This site on an adhesin from a Methylococcaceae bacterium posed a problem of mixed chemistry. Its strands and loops placed acidic, basic and amide side chains among histidines and scattered hydrophobic groups, so an antibody Fv had to cover nonpolar surface while satisfying the polar groups beside it. All structures were modeled, and the effects on binding were estimates that no experiment had tested.

Target sequence: MKSNLIKLTVASGLLLGYMGAVSAHDVLNQPIGATVGATDYFQVTCTTDGVATERLEVQVNDDTAGSSILSLQVKKGLVARNTTDPVGANGVFSPLVTINGGNGIYDVIVDKTTAAARQYDISFHCKSSAANGNIHTGTAISQKQNQ

Starting Fv: VH: EVQLQQSGPELVKPGASVKMSCKASGYTFTTFNMHWVKQKPGQGLEWIGYIVIKSGYTKYNEKFKGKATLTSDKSSSTAYMELSSLTSEDSAVYYCARFRGDHYWGQGTLVTVSA VL: DIVMTQSPATLSVTPGDRVSLSCRASQSIHDFVHWYRQKSHESPRLLIKYADMLESGIPSRFSGSGSGSDFTLSINSVEPEDVGVYYCQNDINGEYTFGSGTKLEIK

Structure prediction before any mutation:
Amino acid sequence: MKSNLIKLTVASGLLLGYMGAVSAHDVLNQPIGATVGATDYFQVTCTTDGVATERLEVQVNDDTAGSSILSLQVKKGLVARNTTDPVGANGVFSPLVTINGGNGIYDVIVDKTTAAARQYDISFHCKSSAANGNIHTGTAISQKQNQ
Amino acid sequence: EVQLQQSGPELVKPGASVKMSCKASGYTFTTFNMHWVKQKPGQGLEWIGYIVIKSGYTKYNEKFKGKATLTSDKSSSTAYMELSSLTSEDSAVYYCARFRGDHYWGQGTLVTVSA
Amino acid sequence: DIVMTQSPATLSVTPGDRVSLSCRASQSIHDFVHWYRQKSHESPRLLIKYADMLESGIPSRFSGSGSGSDFTLSINSVEPEDVGVYYCQNDINGEYTFGSGTKLEIK
Repeated sequence: MKSNLIKLTVASGLLLGYMGAVSAHDVLNQPIGATVGATDYFQVTCTTDGVATERLEVQVNDDTAGSSILSLQVKKGLVARNTTDPVGANGVFSPLVTINGGNGIYDVIVDKTTAAARQYDISFHCKSSAANGNIHTGTAISQKQNQ
Repeated sequence: EVQLQQSGPELVKPGASVKMSCKASGYTFTTFNMHWVKQKPGQGLEWIGYIVIKSGYTKYNEKFKGKATLTSDKSSSTAYMELSSLTSEDSAVYYCARFRGDHYWGQGTLVTVSA
Repeated sequence: DIVMTQSPATLSVTPGDRVSLSCRASQSIHDFVHWYRQKSHESPRLLIKYADMLESGIPSRFSGSGSGSDFTLSINSVEPEDVGVYYCQNDINGEYTFGSGTKLEIK
């Protein structure tokens, strides 16, 4: 039985677009290159799963030591938010940020301050409203740029 | 298949130190933090701390600062915990665990401090 | 530090009963809570992650709910194999503290 061919979008940087140890909510150990302006780009798709999505919650964890500071921006429509991991390699995610963008595609950008290669994790959760139980909804991620 | 294989049981005297190991296989060792958890007989789980394998950074539950020291050896894919100045309160099963992606636990290392 | 408070300490039930186990965090942890079951003489086993996500291979009679500081693990119809101690664990800001546990017994 191979009816559900691909539930997760495989990122080219992880061979055929697979994310490392990916559940529907985490992408682990993603690389970003040493070039000062290196920028990674993902799309997160939130979809109805019994109930509709109200919001996307997202945060980033910089796995690499050093003085470079890694940030994540998330946008849908006319709303954007930033979150920054101020201390790399301590295993602590950045402050959680939320976009109340409903179902659809959210743009996620990861960037850094200096010319140093890094690895990072993204935690992302499509959630229903409080009225609908604050539960996880349909969630998928696709990497669109790996620099 | 991911496995966390812990070293065997230890019988030690009060005041001594013990160093136990947790060998990881089935995944890239440097990708994940390694956690340690204490469980006294018949009691609950206490989180001791973690080591970020890639960087060597450690974070401890305040209760265990000065008691536990976490290290690792990337070349052997092995994490270590050393417990110092042992007392009877340190008699417990100690687990290593991975808490990201899928979660995995070692089988536990029994430490008995002779009373 | 975040304290995880579980109740009740012990729950004695008959097979087929519907049960709910409570876990309360001392401050908001959003949905960064995981539930484990530990059977006698075994390592803990993950049941639910992120408050409501059932782990692969765990029976559908298990479910989780909650957000913020108040979380519930539910077992719709308890089976004899469900005996054990259930722990919640917070997973926010590099803190991984456990609740004190709820022991589930079959009568």

Residues were numbered sequentially along each chain, with H: and L: marking the binder's heavy and light chains and target residues left unprefixed.

In trial 1, mutating H:tyrosine 57 to asparagine and L:tyrosine 50 to alanine was predicted to diminish binding greatly. H:Tyr57 had rested against Asn90, while L:Tyr50 had contacted His125 and hydrogen-bonded to Asp26. The variant could not be placed reliably, possibly because the smaller side chains left both patches uncovered.

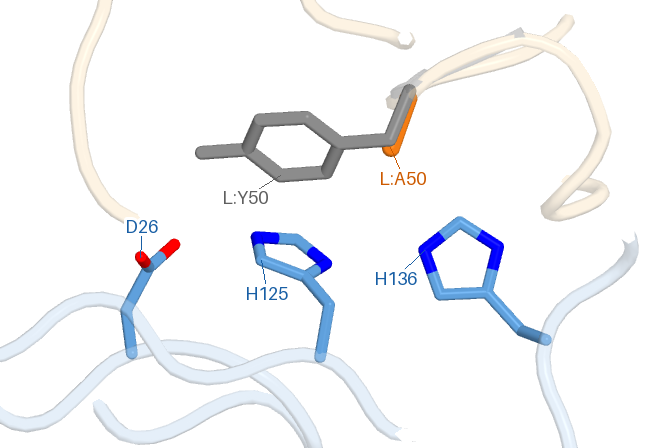
L:tyrosine 50 to alanine is overlaid on the earlier pose near Asp26, His125 and His136, with the old side chain gray, the new one orange and target residues blue. These views use one predicted model apiece and draw its polar contacts as dashes; a bond that most other predictions lack is treated as absent in the text.

Trial 2 changed L:aspartate 31 to tryptophan and L:tyrosine 50 to lysine, and was expected to reduce affinity sharply. Although close to the like-charged Glu57, L:Asp31 had formed a salt bridge with Lys127 and a hydrogen bond with His136. Tryptophan could not supply that charge, but no dependable model emerged to show the new contacts.

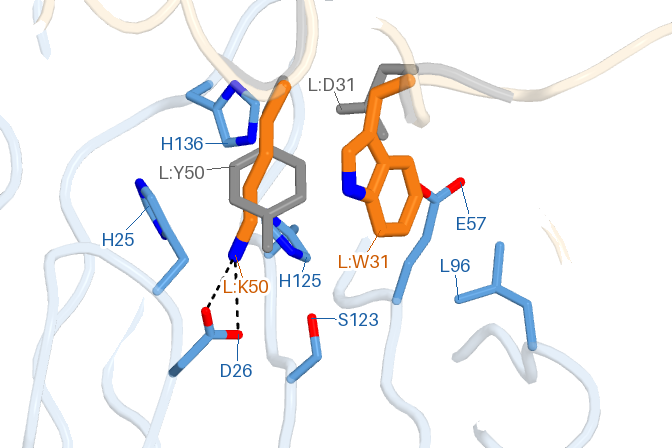
L:aspartate 31 to tryptophan and L:tyrosine 50 to lysine are shown with Asp26, Glu57, His125 and His136.

Trial 3 combined H:lysine 54 to arginine, H:glycine 101 to leucine and L:methionine 53 to isoleucine, and was predicted to boost binding greatly. H:Arg54 kept the hydrogen bond to Gln119 and added one to Asn29. Where glycine had only grazed Leu28, H:Leu101 packed against it and Asp26, while L:Ile53 preserved the contacts with His25 and His136. H:Thr31 also reached Leu28, although H:Phe32 lost Ala21. Fuller coverage around Leu28 plausibly contributed, and this variant became the current lead.

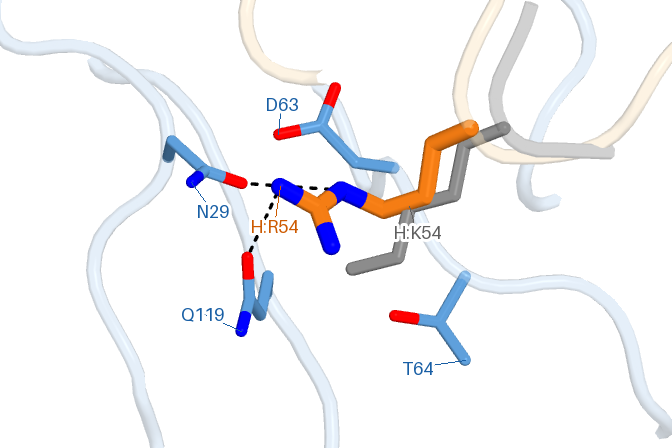
H:lysine 54 to arginine is shown with Asn29, Asp63 and Gln119.

In trial 4, H:aspartate 102 to glutamate and L:aspartate 91 to glutamate were together expected to enhance affinity. Neither position made a stable target contact before or after. However, H:Arg100 gained a salt bridge with Asp26 and packing against Phe93, suggesting an indirect effect on loop arrangement. Both mutations were kept.

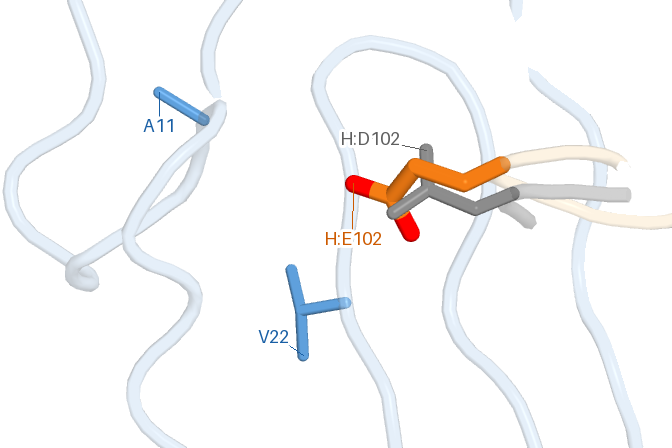
H:aspartate 102 to glutamate is shown with Ala11 and Val22.

Trial 5 introduced H:arginine 100 to glycine, L:aspartate 52 to asparagine and L:asparagine 93 to alanine, a set predicted to be severely damaging. Glycine removed the side chain that had engaged Asp26, Leu28 and Phe93. L:Asp52 had contacted Ile135 and hydrogen-bonded to the backbone and side chain of His136, whereas L:Asn93 had only brushed Val92. The first two mutations seemed the likelier causes, but the variant's placement was uncertain.

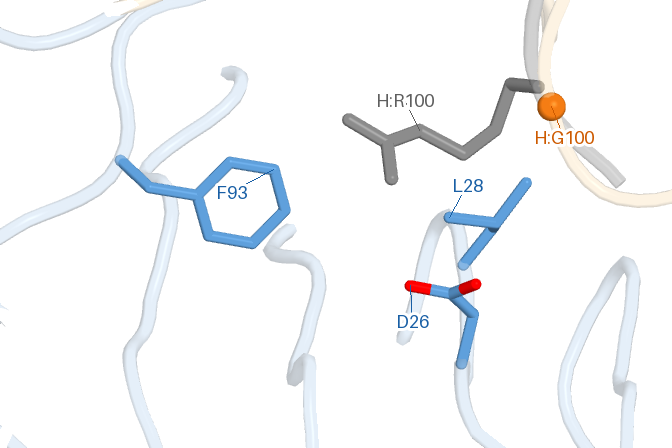
H:arginine 100 to glycine is overlaid on the earlier pose beside Asp26, Leu28 and Phe93.

Mutating H:asparagine 33 to serine and L:tyrosine 50 to leucine in trial 6 was expected to reduce affinity substantially. H:Ser33 lost a marginal contact with Gly91, L:Leu50 only skimmed His125 and His136, and the binder shifted. The flat tyrosine ring may have suited His125 better than a branched aliphatic group.

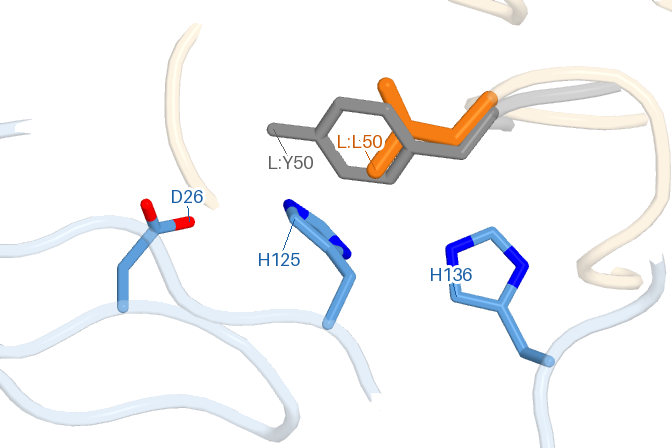
L:tyrosine 50 to leucine is shown with Asp26, His125 and His136.

Trial 7, L:phenylalanine 32 to lysine with L:isoleucine 92 to leucine, was predicted to be advantageous. L:Phe32 had packed against Leu96, whereas lysine lightly touched Gln59, Leu96, Ser123 and His125. Neither residue at L:92 engaged the target steadily, and H:Ser55 lost its packing against Ala89. Lysine may have suited the largely polar surroundings, but the contacts did not clearly explain the gain. Both mutations entered the current lead.

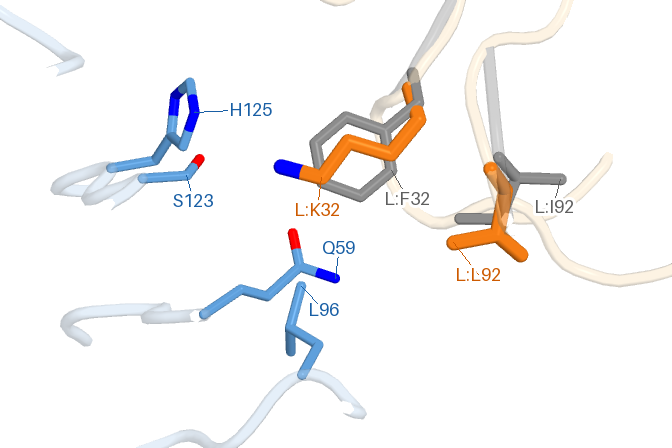
L:phenylalanine 32 to lysine and L:isoleucine 92 to leucine are shown with Gln59, Leu96, Ser123 and His125.

In trial 8, H:tyrosine 50 to glycine and H:tyrosine 57 to tryptophan were predicted to diminish binding. Glycine gave up a hydrogen bond to the Asn90 backbone and contact with Gly91. H:Trp57 covered only Asn90, where tyrosine had also reached Ala89. Contacts regained by H:Arg54 and H:Ser55 apparently did not compensate.

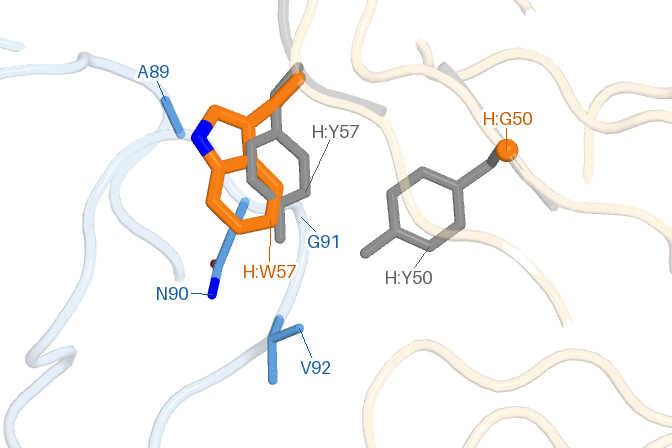
H:tyrosine 50 to glycine and H:tyrosine 57 to tryptophan are shown with Ala89, Asn90 and Gly91.

Trial 9 changed L:aspartate 52 to methionine and L:isoleucine 53 to histidine, and was expected to reduce affinity greatly. L:Met52 lay against Asn134 and Ile135 without the hydrogen bonds to His136, while L:His53 still contacted His25 and His136. The missing hydrogen bonds were the more plausible cause.

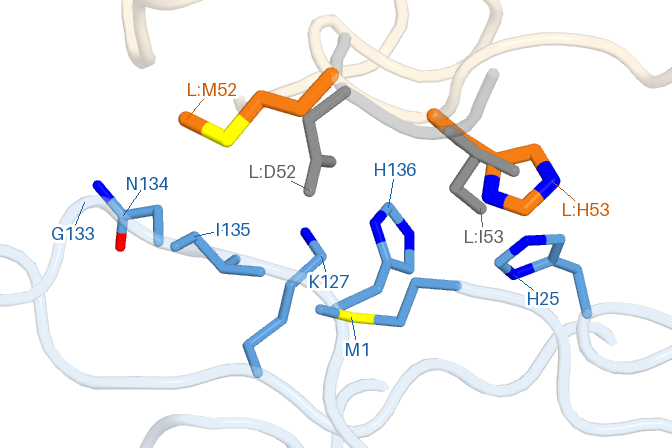
L:aspartate 52 to methionine and L:isoleucine 53 to histidine are shown with His25, Asn134, Ile135 and His136.

H:threonine 30 to aspartate and H:tyrosine 57 to phenylalanine, paired in trial 10, were predicted to be tolerated, with no clear change. H:Asp30 lost a faint contact with Asn29, and H:Phe57 retained Asn90 but not Ala89, suggesting that the tyrosine hydroxyl was dispensable. Neither mutation was adopted.

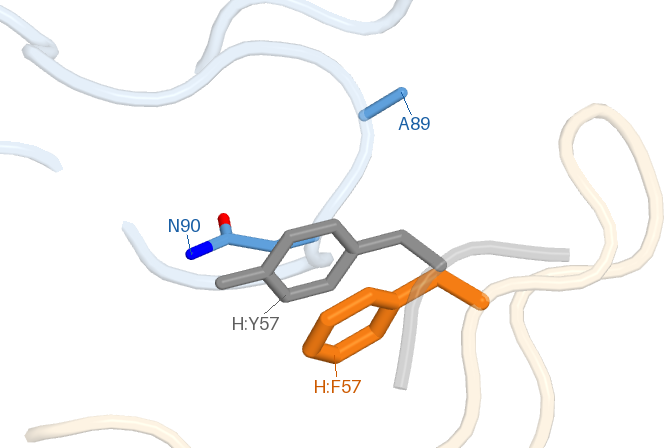
H:tyrosine 57 to phenylalanine is shown with Ala89 and Asn90.

Trial 11 combined H:arginine 54 to threonine, H:serine 55 to tryptophan and L:aspartate 52 to isoleucine, and was predicted to be highly damaging. The replaced residues had hydrogen-bonded to Gln119, the Ala89 backbone and His136, respectively. Disrupting those bonds could account for the result, although the new complex could not be modeled with confidence.

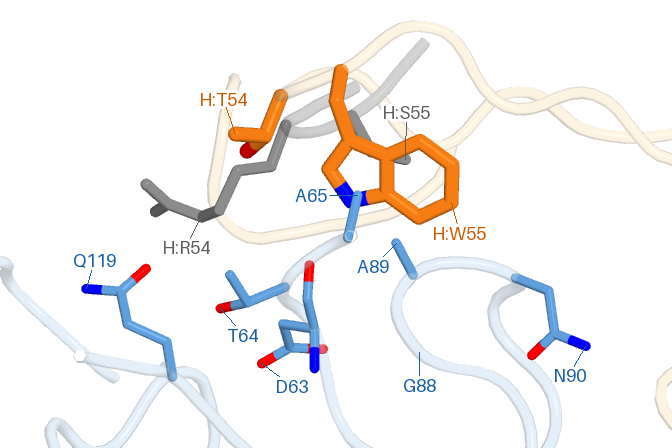
H:arginine 54 to threonine and H:serine 55 to tryptophan are overlaid on the earlier pose near Ala89, Asn90 and Gln119.

In trial 12, H:arginine 54 to leucine and L:glycine 94 to methionine were predicted to diminish binding sharply. The binder shifted, with H:Leu54 meeting Thr47 instead of bonding to Gln119. L:Met94 lay against His136, whereas glycine had grazed Val92, and L:Asp31 lost its hydrogen bond to His136. Either the lost donor or the added bulk could have caused the movement.

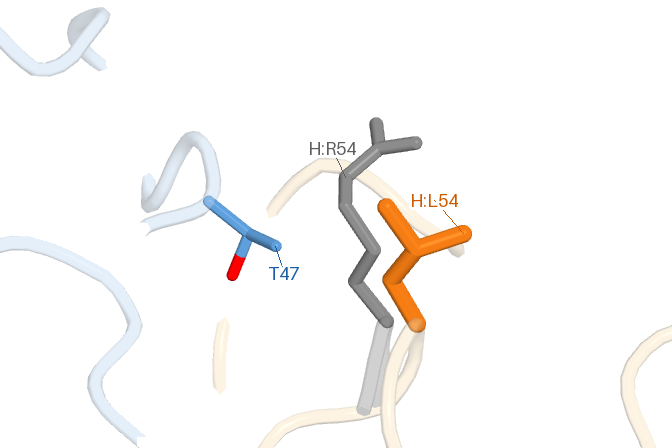
H:arginine 54 to leucine is shown near Thr47, with the earlier binder overlaid on the new pose.

Trial 13 introduced H:asparagine 33 to aspartate, H:leucine 101 to glutamate and L:glutamate 91 to aspartate, which were expected to reduce affinity substantially. H:Glu101 kept Leu28 but lost Asp26, and neither new aspartate made a stable contact. As the binder shifted, H:Arg100 lost Asp26 and Phe93, reversing the contact gains of trial 4. No single mutation could be held responsible.

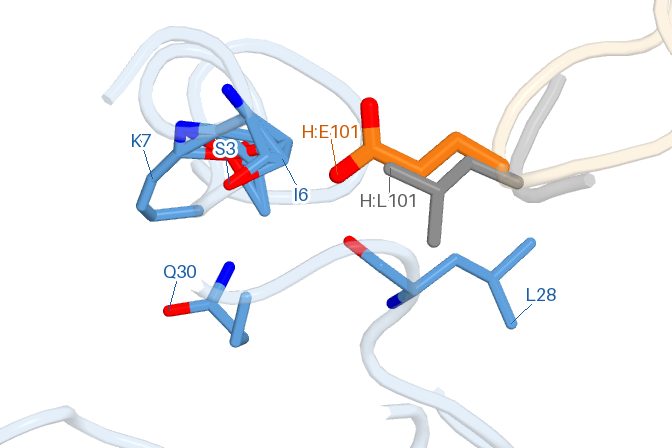
H:leucine 101 to glutamate is shown near Lys7, Leu28 and Gln30, with the earlier binder overlaid on the new pose.

Changing H:tyrosine 50 to methionine, H:serine 55 to threonine and L:tyrosine 50 to arginine in trial 14 was predicted to be damaging. The binder adopted a different pose, in which these positions no longer engaged Ala89, Asn90, Gly91 or His125. H:Met50 found no steady partner, H:Thr55 brushed Thr45, Thr47 and Ala140, and L:Arg50 skimmed Gly133 and Ile135. The original residues probably helped orient the Fv.

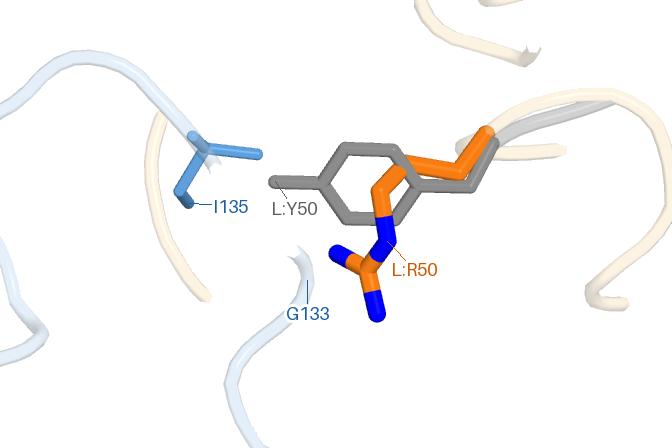
L:tyrosine 50 to arginine is shown near Gly133 and Ile135, with the earlier binder overlaid on the new pose.

Trial 15 combined H:arginine 100 to lysine, H:leucine 101 to glutamate and L:isoleucine 53 to leucine, and was expected to leave affinity about unchanged. H:Lys100 preserved the Asp26 salt bridge and the packing against Leu28 and Phe93. H:Glu101 contacted Ser23 and Leu28, and L:Leu53 retained His25 and His136. Glutamate at H:101 could thus be accommodated, at least where the neighboring salt bridge survived. The current lead was retained.

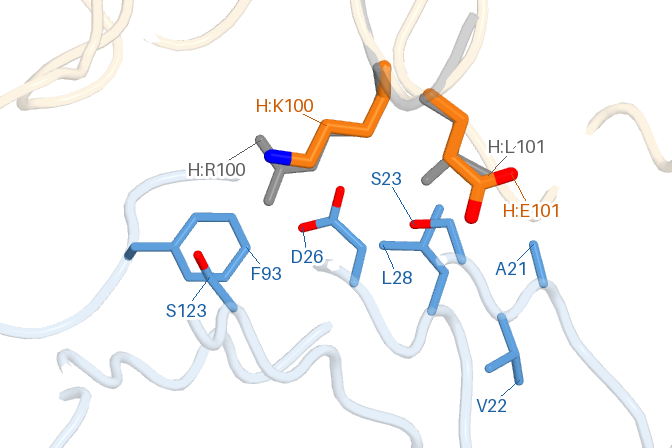
H:arginine 100 to lysine and H:leucine 101 to glutamate are shown with Ser23, Asp26, Leu28 and Phe93.

In trial 16, H:leucine 101 to histidine and L:lysine 32 to asparagine were predicted to diminish binding greatly. H:His101 lost Asp26 but kept Leu28, spread across Ala21, Val22 and Ser23, and hydrogen-bonded to the Val22 backbone. L:Asn32 lacked the light contacts of lysine, and H:Thr31 left Leu28. These mixed changes did not readily explain so large an effect.

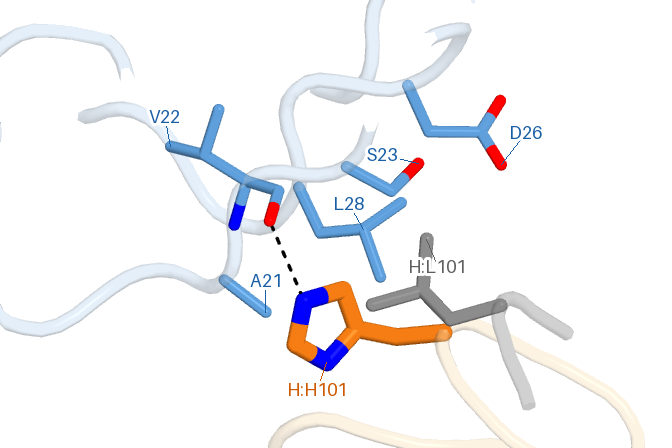
H:leucine 101 to histidine is shown with Ala21, Val22, Ser23, Asp26 and Leu28.

Trial 17 changed H:threonine 28 to tryptophan, L:aspartate 52 to tryptophan and L:isoleucine 53 to histidine, and was predicted to be severely damaging. Position H:28 made no stable contact in either form. L:Trp52 lay against Gly133 and Asn134, and L:His53 only grazed His25. Neither engaged His136 any longer, which probably contributed.

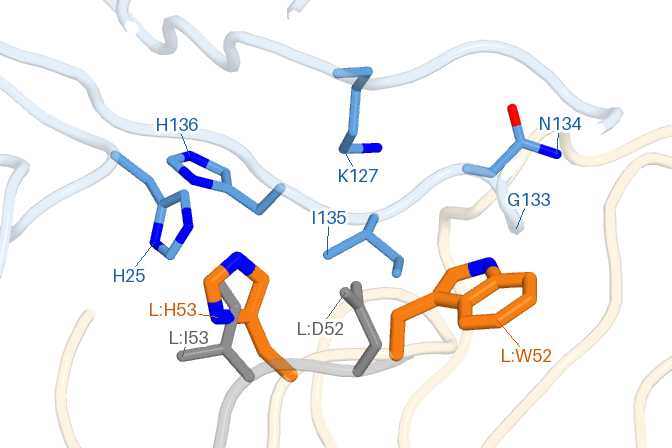
L:aspartate 52 to tryptophan and L:isoleucine 53 to histidine are shown with His25, Gly133, Asn134 and His136.

The best design overall was the lead from trial 7, which also carried the mutations of trials 3 and 4. Its interface was modeled with confidence, and it was predicted to bind far better than the starting Fv.

Final Fv: VH: EVQLQQSGPELVKPGASVKMSCKASGYTFTTFNMHWVKQKPGQGLEWIGYIVIRSGYTKYNEKFKGKATLTSDKSSSTAYMELSSLTSEDSAVYYCARFRLEHYWGQGTLVTVSA VL: DIVMTQSPATLSVTPGDRVSLSCRASQSIHDKVHWYRQKSHESPRLLIKYADILESGIPSRFSGSGSGSDFTLSINSVEPEDVGVYYCQNELNGEYTFGSGTKLEIK

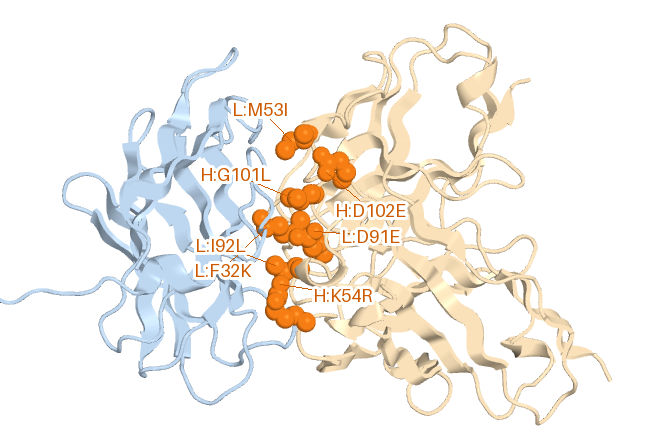
The whole final complex is shown with the target pale blue, the binder pale orange and the side chains that differ from the start as orange spheres.

On the heavy chain, the predictions favored a long cation, arginine or lysine, at H:100 to pair with Asp26 and lie across Leu28 and Phe93. Leucine at H:101 extended that coverage, although glutamate was tolerated in one combination. They also favored tyrosine at H:50, serine at H:55 and tyrosine or phenylalanine at H:57 along the Ala89 to Gly91 loop, with a long hydrogen-bond donor at H:54 for Gln119.

On the light chain, the preferred residues were aspartate at L:52 for His136, aspartate at L:31 for Lys127, tyrosine at L:50 against His125, and an aliphatic side chain at L:53 against His25 and His136. H:Glu102, L:Glu91, L:Lys32 and L:Leu92 accompanied predicted gains despite little or no direct contact. The models argued against replacing L:Asp52 or either chain's Tyr50, losing the Asp26 salt bridge, or trading hydrogen bonds for hydrophobic bulk. Because every trial combined mutations, each preference at a single position remained an inference.